# Substitutions in a nanobody designed against FabZ

The target is 3-hydroxyacyl-[acyl-carrier-protein] dehydratase FabZ from Pelotomaculum thermopropionicum: MLDINQIKEIIPHRYPFLLVDRILSVEDGRKAVGLKNVSANEPYFQGHFPGYPVMPGVLIIEAMAQVGAVAVLRLPEFAGKMAFFAGIDRARFRRQVVPGDQLRIEVELQKLRGTVGKARGAAYVGQELAAEAELMFAVR

The starting binder is a 116-residue nanobody (VHH): EVQLVESGGGQVETGGSLRLSCQASGSVSLINYDAWFRQRPGKEREFVATINVKKGTPTYGSSVKGRFTISRDNAKSTVYLQMNSLKPEDTAVYYCYAQTFTARSWGQGTQVTVSS

Computed backbone of the complex, before any changes:
């Protein structure tokens, strides 16, 4: 398990854009499982939406990318590097995510060739799949 | 905590060879990766080679592949970098690196100078 201080040593993201609170398990370069607590205090709820707080679907995908980046950037050849989106495919949003929810985010790398890779991500609230996508990324 | 001490640096002519060693002490059973990085004059620290301790699988930076070999003596918790066919561009401070699940450790570095 990695706490927030250990996560900050691996990925460059910071408040207000650092979304992942904890890494529950990681196999370097292969997969990771992370947690995101969705709090009413998060700044995007001010605008998304007034009177109807729901986590933006695109930020769920961003959280998947942050979990995946932990698995990739723990490889010594990528230490100190950054990961960038190259594409997002087949994104689906299956339920709304609201304040009080906890996301369990599972990311599995399917391919890593040189500095370019592909991963599958899924985010759950309890047993319910909330979102899934295919993520393409580049490390630099 | 893991402490790392490098040795084997020095001066060598182009085409020559050197072998670097790195002795680990402390919580050595927790090490997942050993690695070598280097910092060339005026450049940022760059990746040279790593070895996965459990699998024994090495990975190399493109500029050293085929010329450098990383290996590990698990019983002694010592990692080696065999550097062959050295070029002036390999002149750098070489750093030993160890990574546990939660922490990263660096040696103090050893100078390698390759004369033309």
């Amino acid at each position: 398990m990695l706490d927030i201080n250990q996560i900050k040593e691996i990925i460059p993201h910071r408040y207000p854009f650092l979304l992942v609170d904890r890494i529950l398990s990681v196999e370097d370069g292969r997969k990771a499982v992370g947690l995101k607590n969705v709090s009413a205090n998060e700044p995007y709820f001010q605008g998304h939406f007034p009177g109807y707080p729901v986590m933006p679907g695109v930020l769920i995908i961003e959280a998947m990318a942050q979990v995946g980046a932990v698995a990739v950037l723990r490889l010594p050849e990528f230490a100190g590097k950054m990961a960038f989106f190259a594409g997002i495919d087949r994104a689906r949003f299956r339920r709304q995510v609201v304040p009080g929810d906890q996301l369990r985010i599972e990311v599995e790398l399917q391919k890593l060739r040189g500095t370019v890779g592909k991963a599958r991500g899924a985010a759950y609230v309890g047993q319910e799949l909330a979102a899934e996508a295919e993520l393409m990324f580049a490390v630099r | 905590e893991v402490q790392l001490v490098e040795s084997g640096g020095g001066q060598v002519e182009t085409g020559g060879s050197l072998r670097l060693s790195c002795q680990a002490s402390g919580s050595v059973s927790l090490i997942n990766y050993d690695a070598w990085f280097r910092q060339r004059p005026g450049k940022e620290r760059e990746f040279v080679a790593t070895i996965n301790v459990k699998k024994g699988t090495p990975t190399y930076g493109s500029s050293v592949k085929g010329r450098f070999t990383i290996s590990r003596d698990n019983a002694k918790s010592t990692v080696y970098l065999q550097m062959n066919s050295l070029k002036p561009e390999d002149t750098a401070v070489y750093y030993c690196y160890a990574q546990t699940f939660t922490a990263r450790s660096w040696g103090q570095g050893t100078q390698v100078t390759v004369s033309s």

Residues are numbered sequentially along each chain, not by an antibody scheme. The site includes the target's N-terminal residues, Val26 and Asp28, and a stretch around Arg74 and Pro76. The nanobody meets it with all three complementarity-determining loops (CDR1, CDR2 and CDR3) and part of its framework.

All structures and changes in binding here come from computation, not experiment. Each variant is made from, and compared with, the working design, meaning the best so far.

1. What does isoleucine do in place of the binder's Thr102, a CDR3 residue resting against target Gln6? Prediction: Binding suffers a large predicted loss, and the variant cannot be placed reliably on the target. Isoleucine keeps threonine's branching but is larger and lacks its hydroxyl, which may suit the polar glutamine poorly. Thr102 stays.

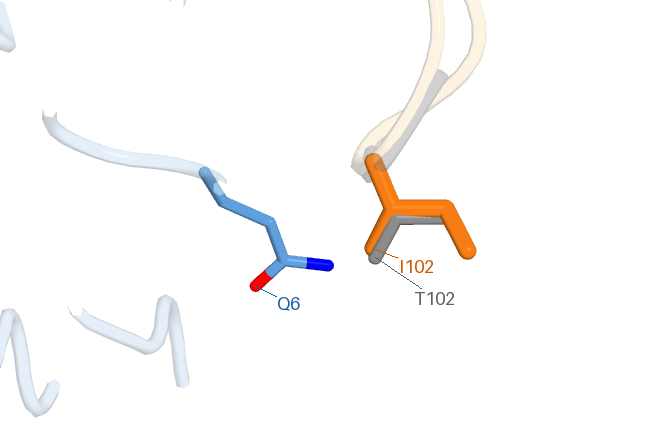
Isoleucine (orange) in place of Thr102 (gray), with target Gln6 (blue). The close-ups each come from a single predicted structure, whose polar contacts are dashed; only those that persist from model to model count as bonds in the text.

2. In CDR1, the binder's Tyr33 hydrogen-bonds to target Asp28 and lies against both Asp28 and Pro76. How does phenylalanine fare in its place? Prediction: The substitution is predicted to weaken binding greatly and is dropped. No dependable model of the complex emerges, but since only a hydroxyl is removed, the likely cause is that the ring can no longer donate a hydrogen bond to the aspartate.

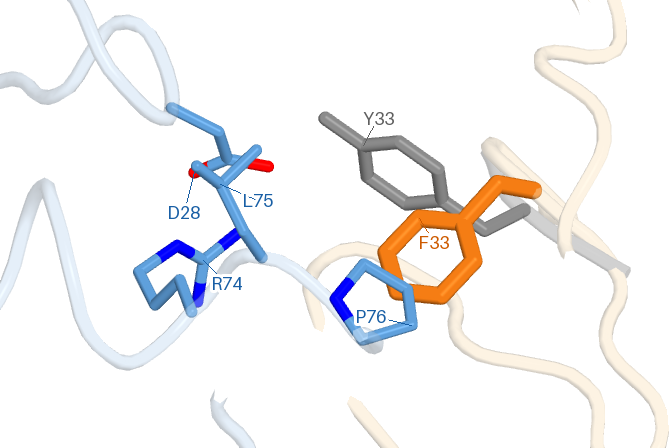
Phenylalanine in place of Tyr33, overlaid on the earlier pose, with target Asp28, Arg74, Leu75 and Pro76.

3. What follows from valine in place of the binder's Tyr33, which contacts target Asp28 and Pro76, together with glycine in place of its Thr102, which touches target Gln6? Prediction: Predicted binding is sharply reduced, and the starting design remains the working design. The new contacts are uncertain. Valine offers neither a ring nor a side-chain donor, and glycine may loosen CDR3, but their effects cannot be separated.

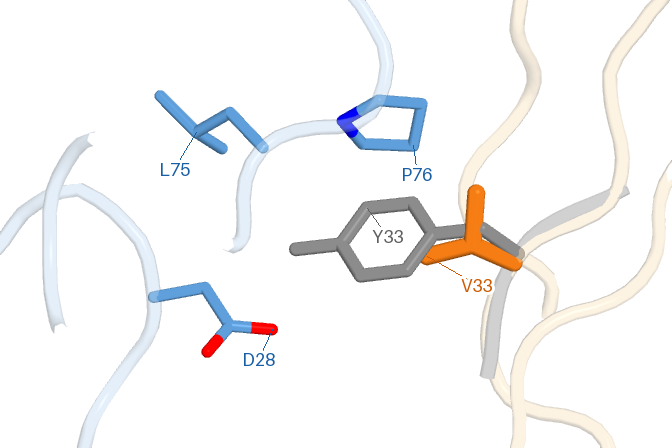
Valine in place of Tyr33, overlaid on the earlier pose, with target Asp28, Leu75 and Pro76.

4. The binder's Tyr33 contacts target Asp28 and Pro76, while its Phe101, in CDR3, lies against target Met1, Leu2, Val26 and Arg74 and hydrogen-bonds to Arg74 through its own backbone. What happens with tryptophan in place of Tyr33 and isoleucine in place of Phe101? Prediction: The pair is predicted to be beneficial, and both enter the working design. Trp33 keeps the Asp28 hydrogen bond and tyrosine's packing, and also reaches target Leu75. Ile101 retains only the backbone bond, while the binder's Thr100 gains its own backbone bond to Arg74. The broader indole ring may outweigh the packing lost at 101, though neither substitution can be credited alone.

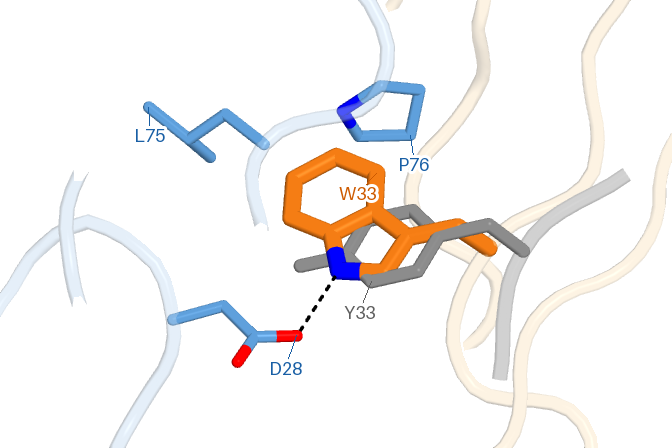
Tryptophan in place of Tyr33, with target Asp28, Leu75 and Pro76.

5. The binder's Ile101 now holds only its backbone hydrogen bond to target Arg74. What does methionine do in its place? Prediction: The result is a predicted gain, and Met101 is carried forward. It keeps that bond and reaches target Met1 and Val26. A longer, flexible side chain probably settles onto this nonpolar patch more easily than branched isoleucine does.

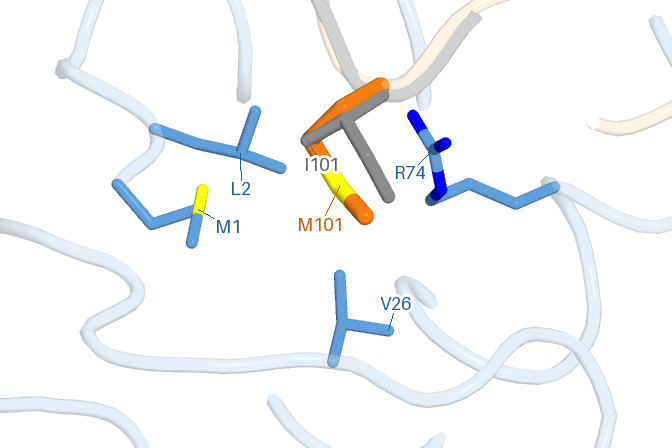
Methionine in place of Ile101, with target Met1, Leu2, Val26 and Arg74.

6. What is the effect of phenylalanine in place of the binder's Tyr97, a CDR3 residue lying against target Pro76? Prediction: Predicted binding is improved, and Phe97 joins the working design. The ring still meets Pro76, and the contacts change elsewhere. The binder's framework residue Phe37 now touches target Ala79. Its Arg104 gains contact with target Ile10 and trades a hydrogen bond to the target backbone at Glu9 for one at Leu73. Removing the hydroxyl may let the nanobody seat itself a little differently.

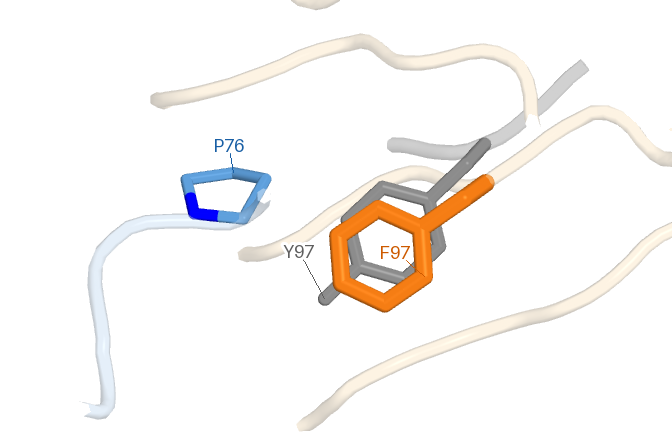
Phenylalanine in place of Tyr97, with target Pro76.

7. The binder's Trp33 hydrogen-bonds to target Asp28 and spreads over Asp28, Leu75 and Pro76. How does phenylalanine in its place compare? Prediction: It is predicted to be strongly deleterious, so Trp33 stays. Phe33 still touches Asp28 and Pro76 but loses the hydrogen bond and Leu75. In CDR3, Thr102 parts from target Gln6, and Arg104 from target Ile10 and Ala79. Together with variant 2, this suggests that position 33 needs a donor as well as a ring.

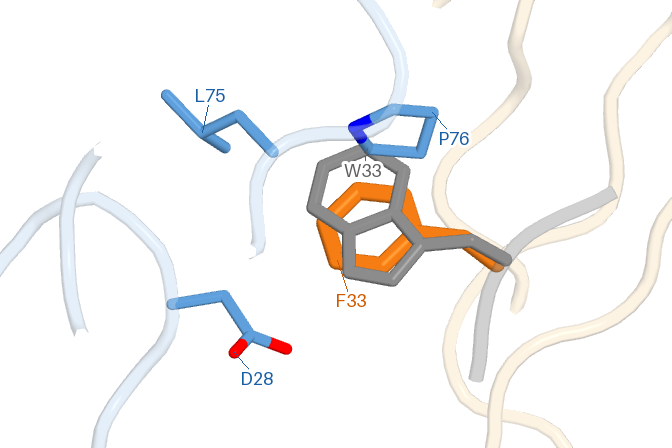
Phenylalanine in place of Trp33, with target Asp28, Leu75 and Pro76.

8. The binder's Thr50, in CDR2, and its Phe97 both touch target Pro76. What comes of isoleucine in place of Thr50 with valine in place of Phe97? Prediction: A large predicted loss follows, and neither is kept. The variant has no reliable bound arrangement. Adding bulk at one position and removing a ring at the other may spoil the fit around the proline, but this pair cannot show which matters more.

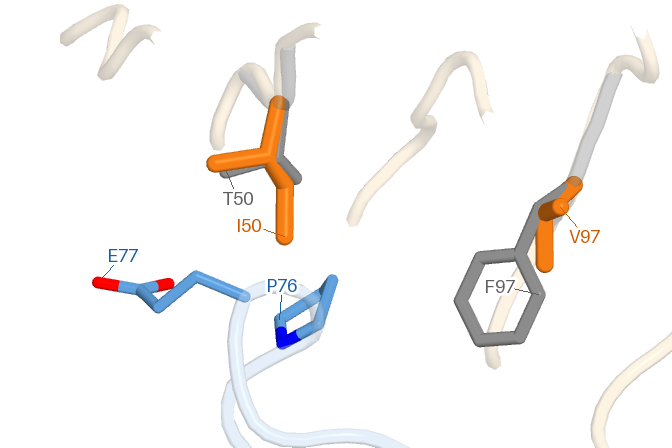
Isoleucine in place of Thr50 and valine in place of Phe97, overlaid on the earlier pose, with target Pro76 and Glu77.

9. In CDR3, the binder's Arg104 lies against target Ile10 and Ala79 and hydrogen-bonds to the backbone of target Leu73. What does leucine do in its place? Prediction: Leucine is predicted to weaken binding severely and is set aside. How this variant would sit is unclear. Its side chain could offer nonpolar contact, but it is shorter, uncharged and unable to bond to Leu73, any of which may matter.

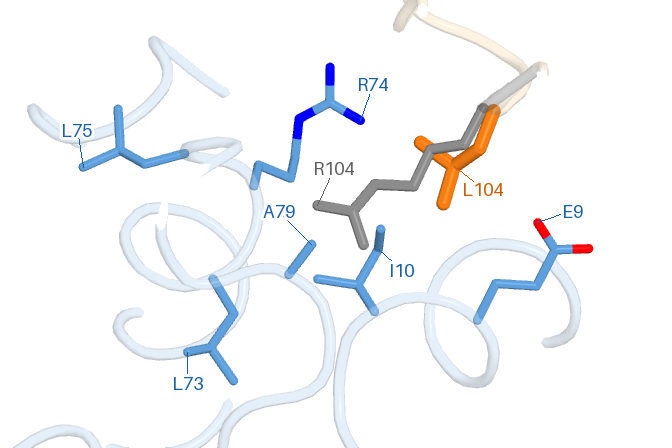
Leucine in place of Arg104, overlaid on the earlier pose, with target residues including Glu9, Ile10, Leu73 and Ala79.

10. How does methionine fare in place of the same Arg104, with its contacts to target Ile10, Leu73 and Ala79? Prediction: Predicted binding is again greatly reduced, with no trustworthy placement, and Arg104 stays. Methionine resembles arginine's flexible stem, so the result suggests that the charged, hydrogen-bonding tip is important.

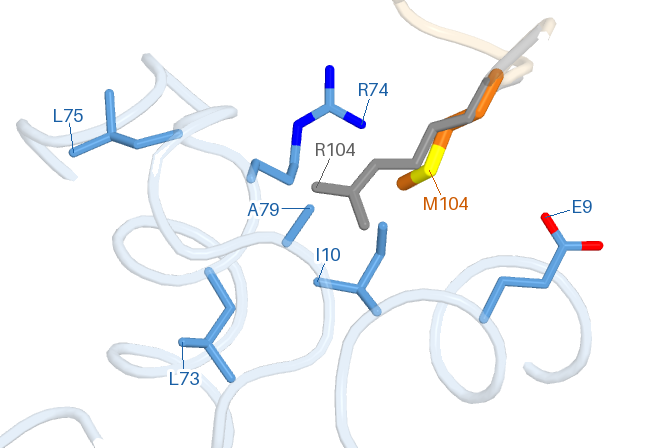
Methionine in place of Arg104, overlaid on the earlier pose, with target residues including Glu9, Ile10, Leu73 and Ala79.

11. The binder's Ala35, in CDR1, only grazes target Pro76. What happens with glutamine in its place? Prediction: The substitution is predicted to be highly deleterious, and alanine is retained. No contacts can be assigned with confidence. There may simply be too little room beside the proline for a long polar side chain.

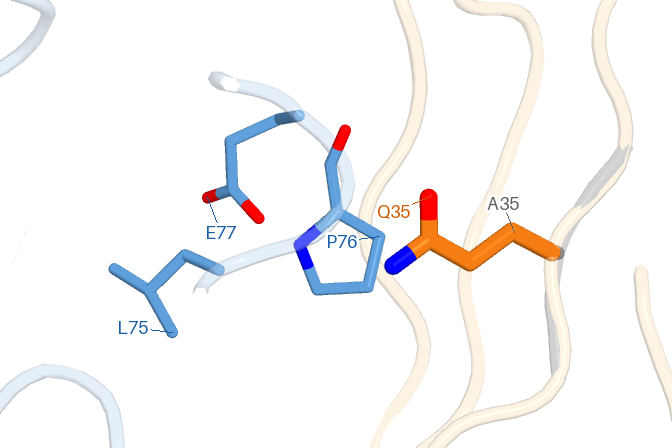
Glutamine in place of Ala35, overlaid on the earlier pose, with target Leu75, Pro76 and Glu77.

12. What does isoleucine in place of the binder's Thr50, which touches target Pro76, do on its own? Prediction: It brings a large predicted loss, so Thr50 stays. The bound geometry is uncertain, but extra bulk or the missing hydroxyl could be responsible. This substitution could by itself account for variant 8, leaving the effect of valine at 97 unknown.

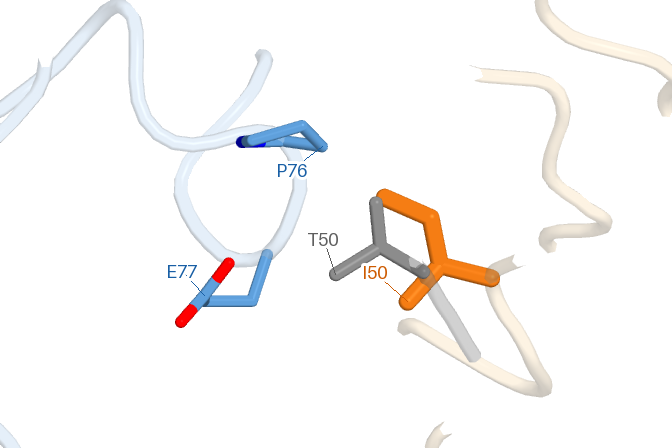
Isoleucine in place of Thr50, with target Pro76 and Glu77.

13. The binder's Thr102 rests against target Gln6. How does asparagine in its place compare? Prediction: Predicted binding is essentially unchanged, and the working design keeps threonine. Asn102 exchanges the packing for a hydrogen bond from its backbone to Gln6. Set beside variant 1, this suggests that the position accepts small polar residues more readily than a hydrophobic one.

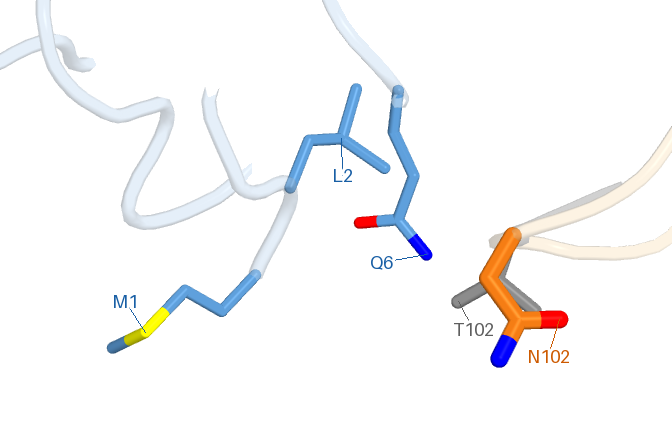
Asparagine in place of Thr102, with target Met1, Leu2 and Gln6.

14. What is the effect of leucine in place of the binder's Thr100, a CDR3 residue whose backbone hydrogen-bonds to target Arg74? Prediction: Leucine is predicted to weaken binding and is not adopted. The backbone bond survives, but the binder's Arg104 loses contact with target Ala79, and its Lys55 comes close to target Arg30, another positive charge. The cost may therefore be indirect, since the contacts at position 100 do not explain it.

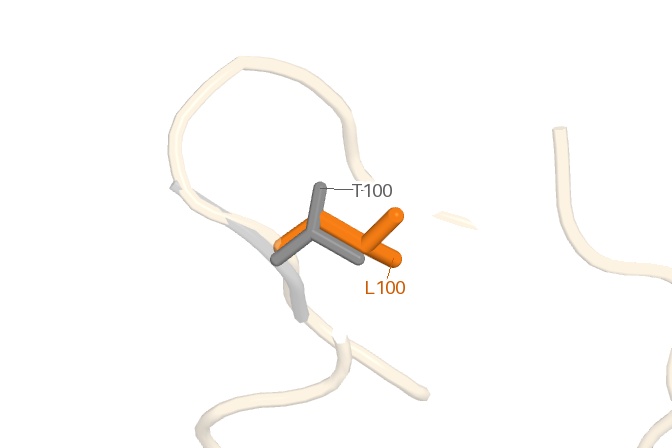
Leucine in place of Thr100, with no target residue near enough to be drawn.

15. The binder's Phe97 meets target Pro76, and its Arg104 contacts target Ile10, Leu73 and Ala79. What follows from leucine in place of Phe97 with lysine in place of Arg104? Prediction: Predicted binding is much reduced, and neither is carried forward. The complex cannot be modelled with confidence. Lysine keeps the charge but lacks arginine's reach and hydrogen-bonding geometry, while leucine lacks a flat ring for the proline. Either or both may be responsible.

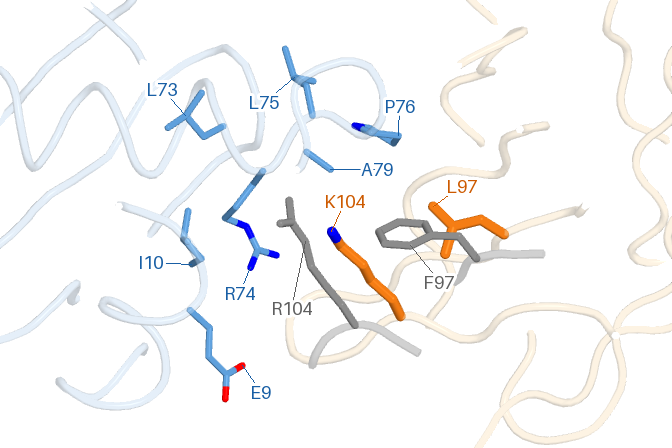
Lysine in place of Arg104 and leucine in place of Phe97, overlaid on the earlier pose, with target residues including Ile10, Leu73, Pro76 and Ala79.

The best design overall is variant 6, with tryptophan in place of Tyr33, phenylalanine in place of Tyr97 and methionine in place of Phe101. It shows a large predicted gain over the start, and its interface is modelled with confidence.

Its sequence is: EVQLVESGGGQVETGGSLRLSCQASGSVSLINWDAWFRQRPGKEREFVATINVKKGTPTYGSSVKGRFTISRDNAKSTVYLQMNSLKPEDTAVYYCFAQTMTARSWGQGTQVTVSS

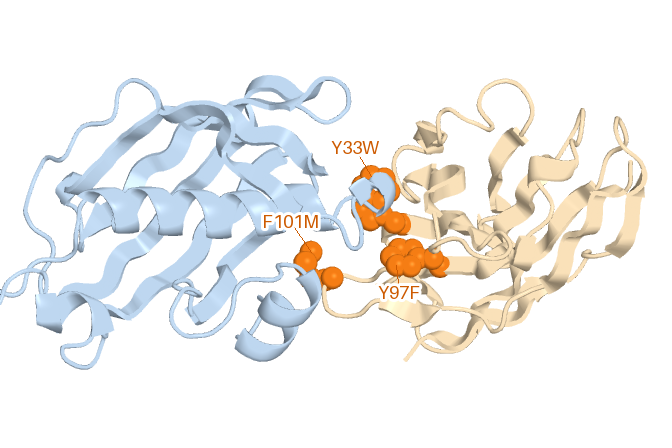
The whole final complex, with the target pale blue, the binder pale orange and the side chains that differ from the start as orange spheres.

What does this target want from a binder? The predictions favor a close fit around target Pro76, supplied by the binder's Trp33, Phe47, Thr50 and Phe97. At position 33 they favor an aromatic side chain that can donate a hydrogen bond to target Asp28, whereas at 97 they prefer phenylalanine to tyrosine. Removing the same hydroxyl thus has opposite predicted effects at two positions beside one proline.

Along CDR3, the favored design hydrogen-bonds to target Arg74 through Gln99 and the backbones of residues 100 and 101, with Gln99 also bonding to target Asp28. The predictions favor a flexible nonpolar side chain at 101 that reaches target Val26, a small polar one at 102 beside target Gln6, and arginine at 104 to span target Ile10, Leu73 and Ala79. They argue against removing the donor at 33, enlarging Ala35 to glutamine, putting bulkier hydrophobic residues in place of the threonines at 50, 100 and 102, or giving up Arg104 for a nonpolar side chain.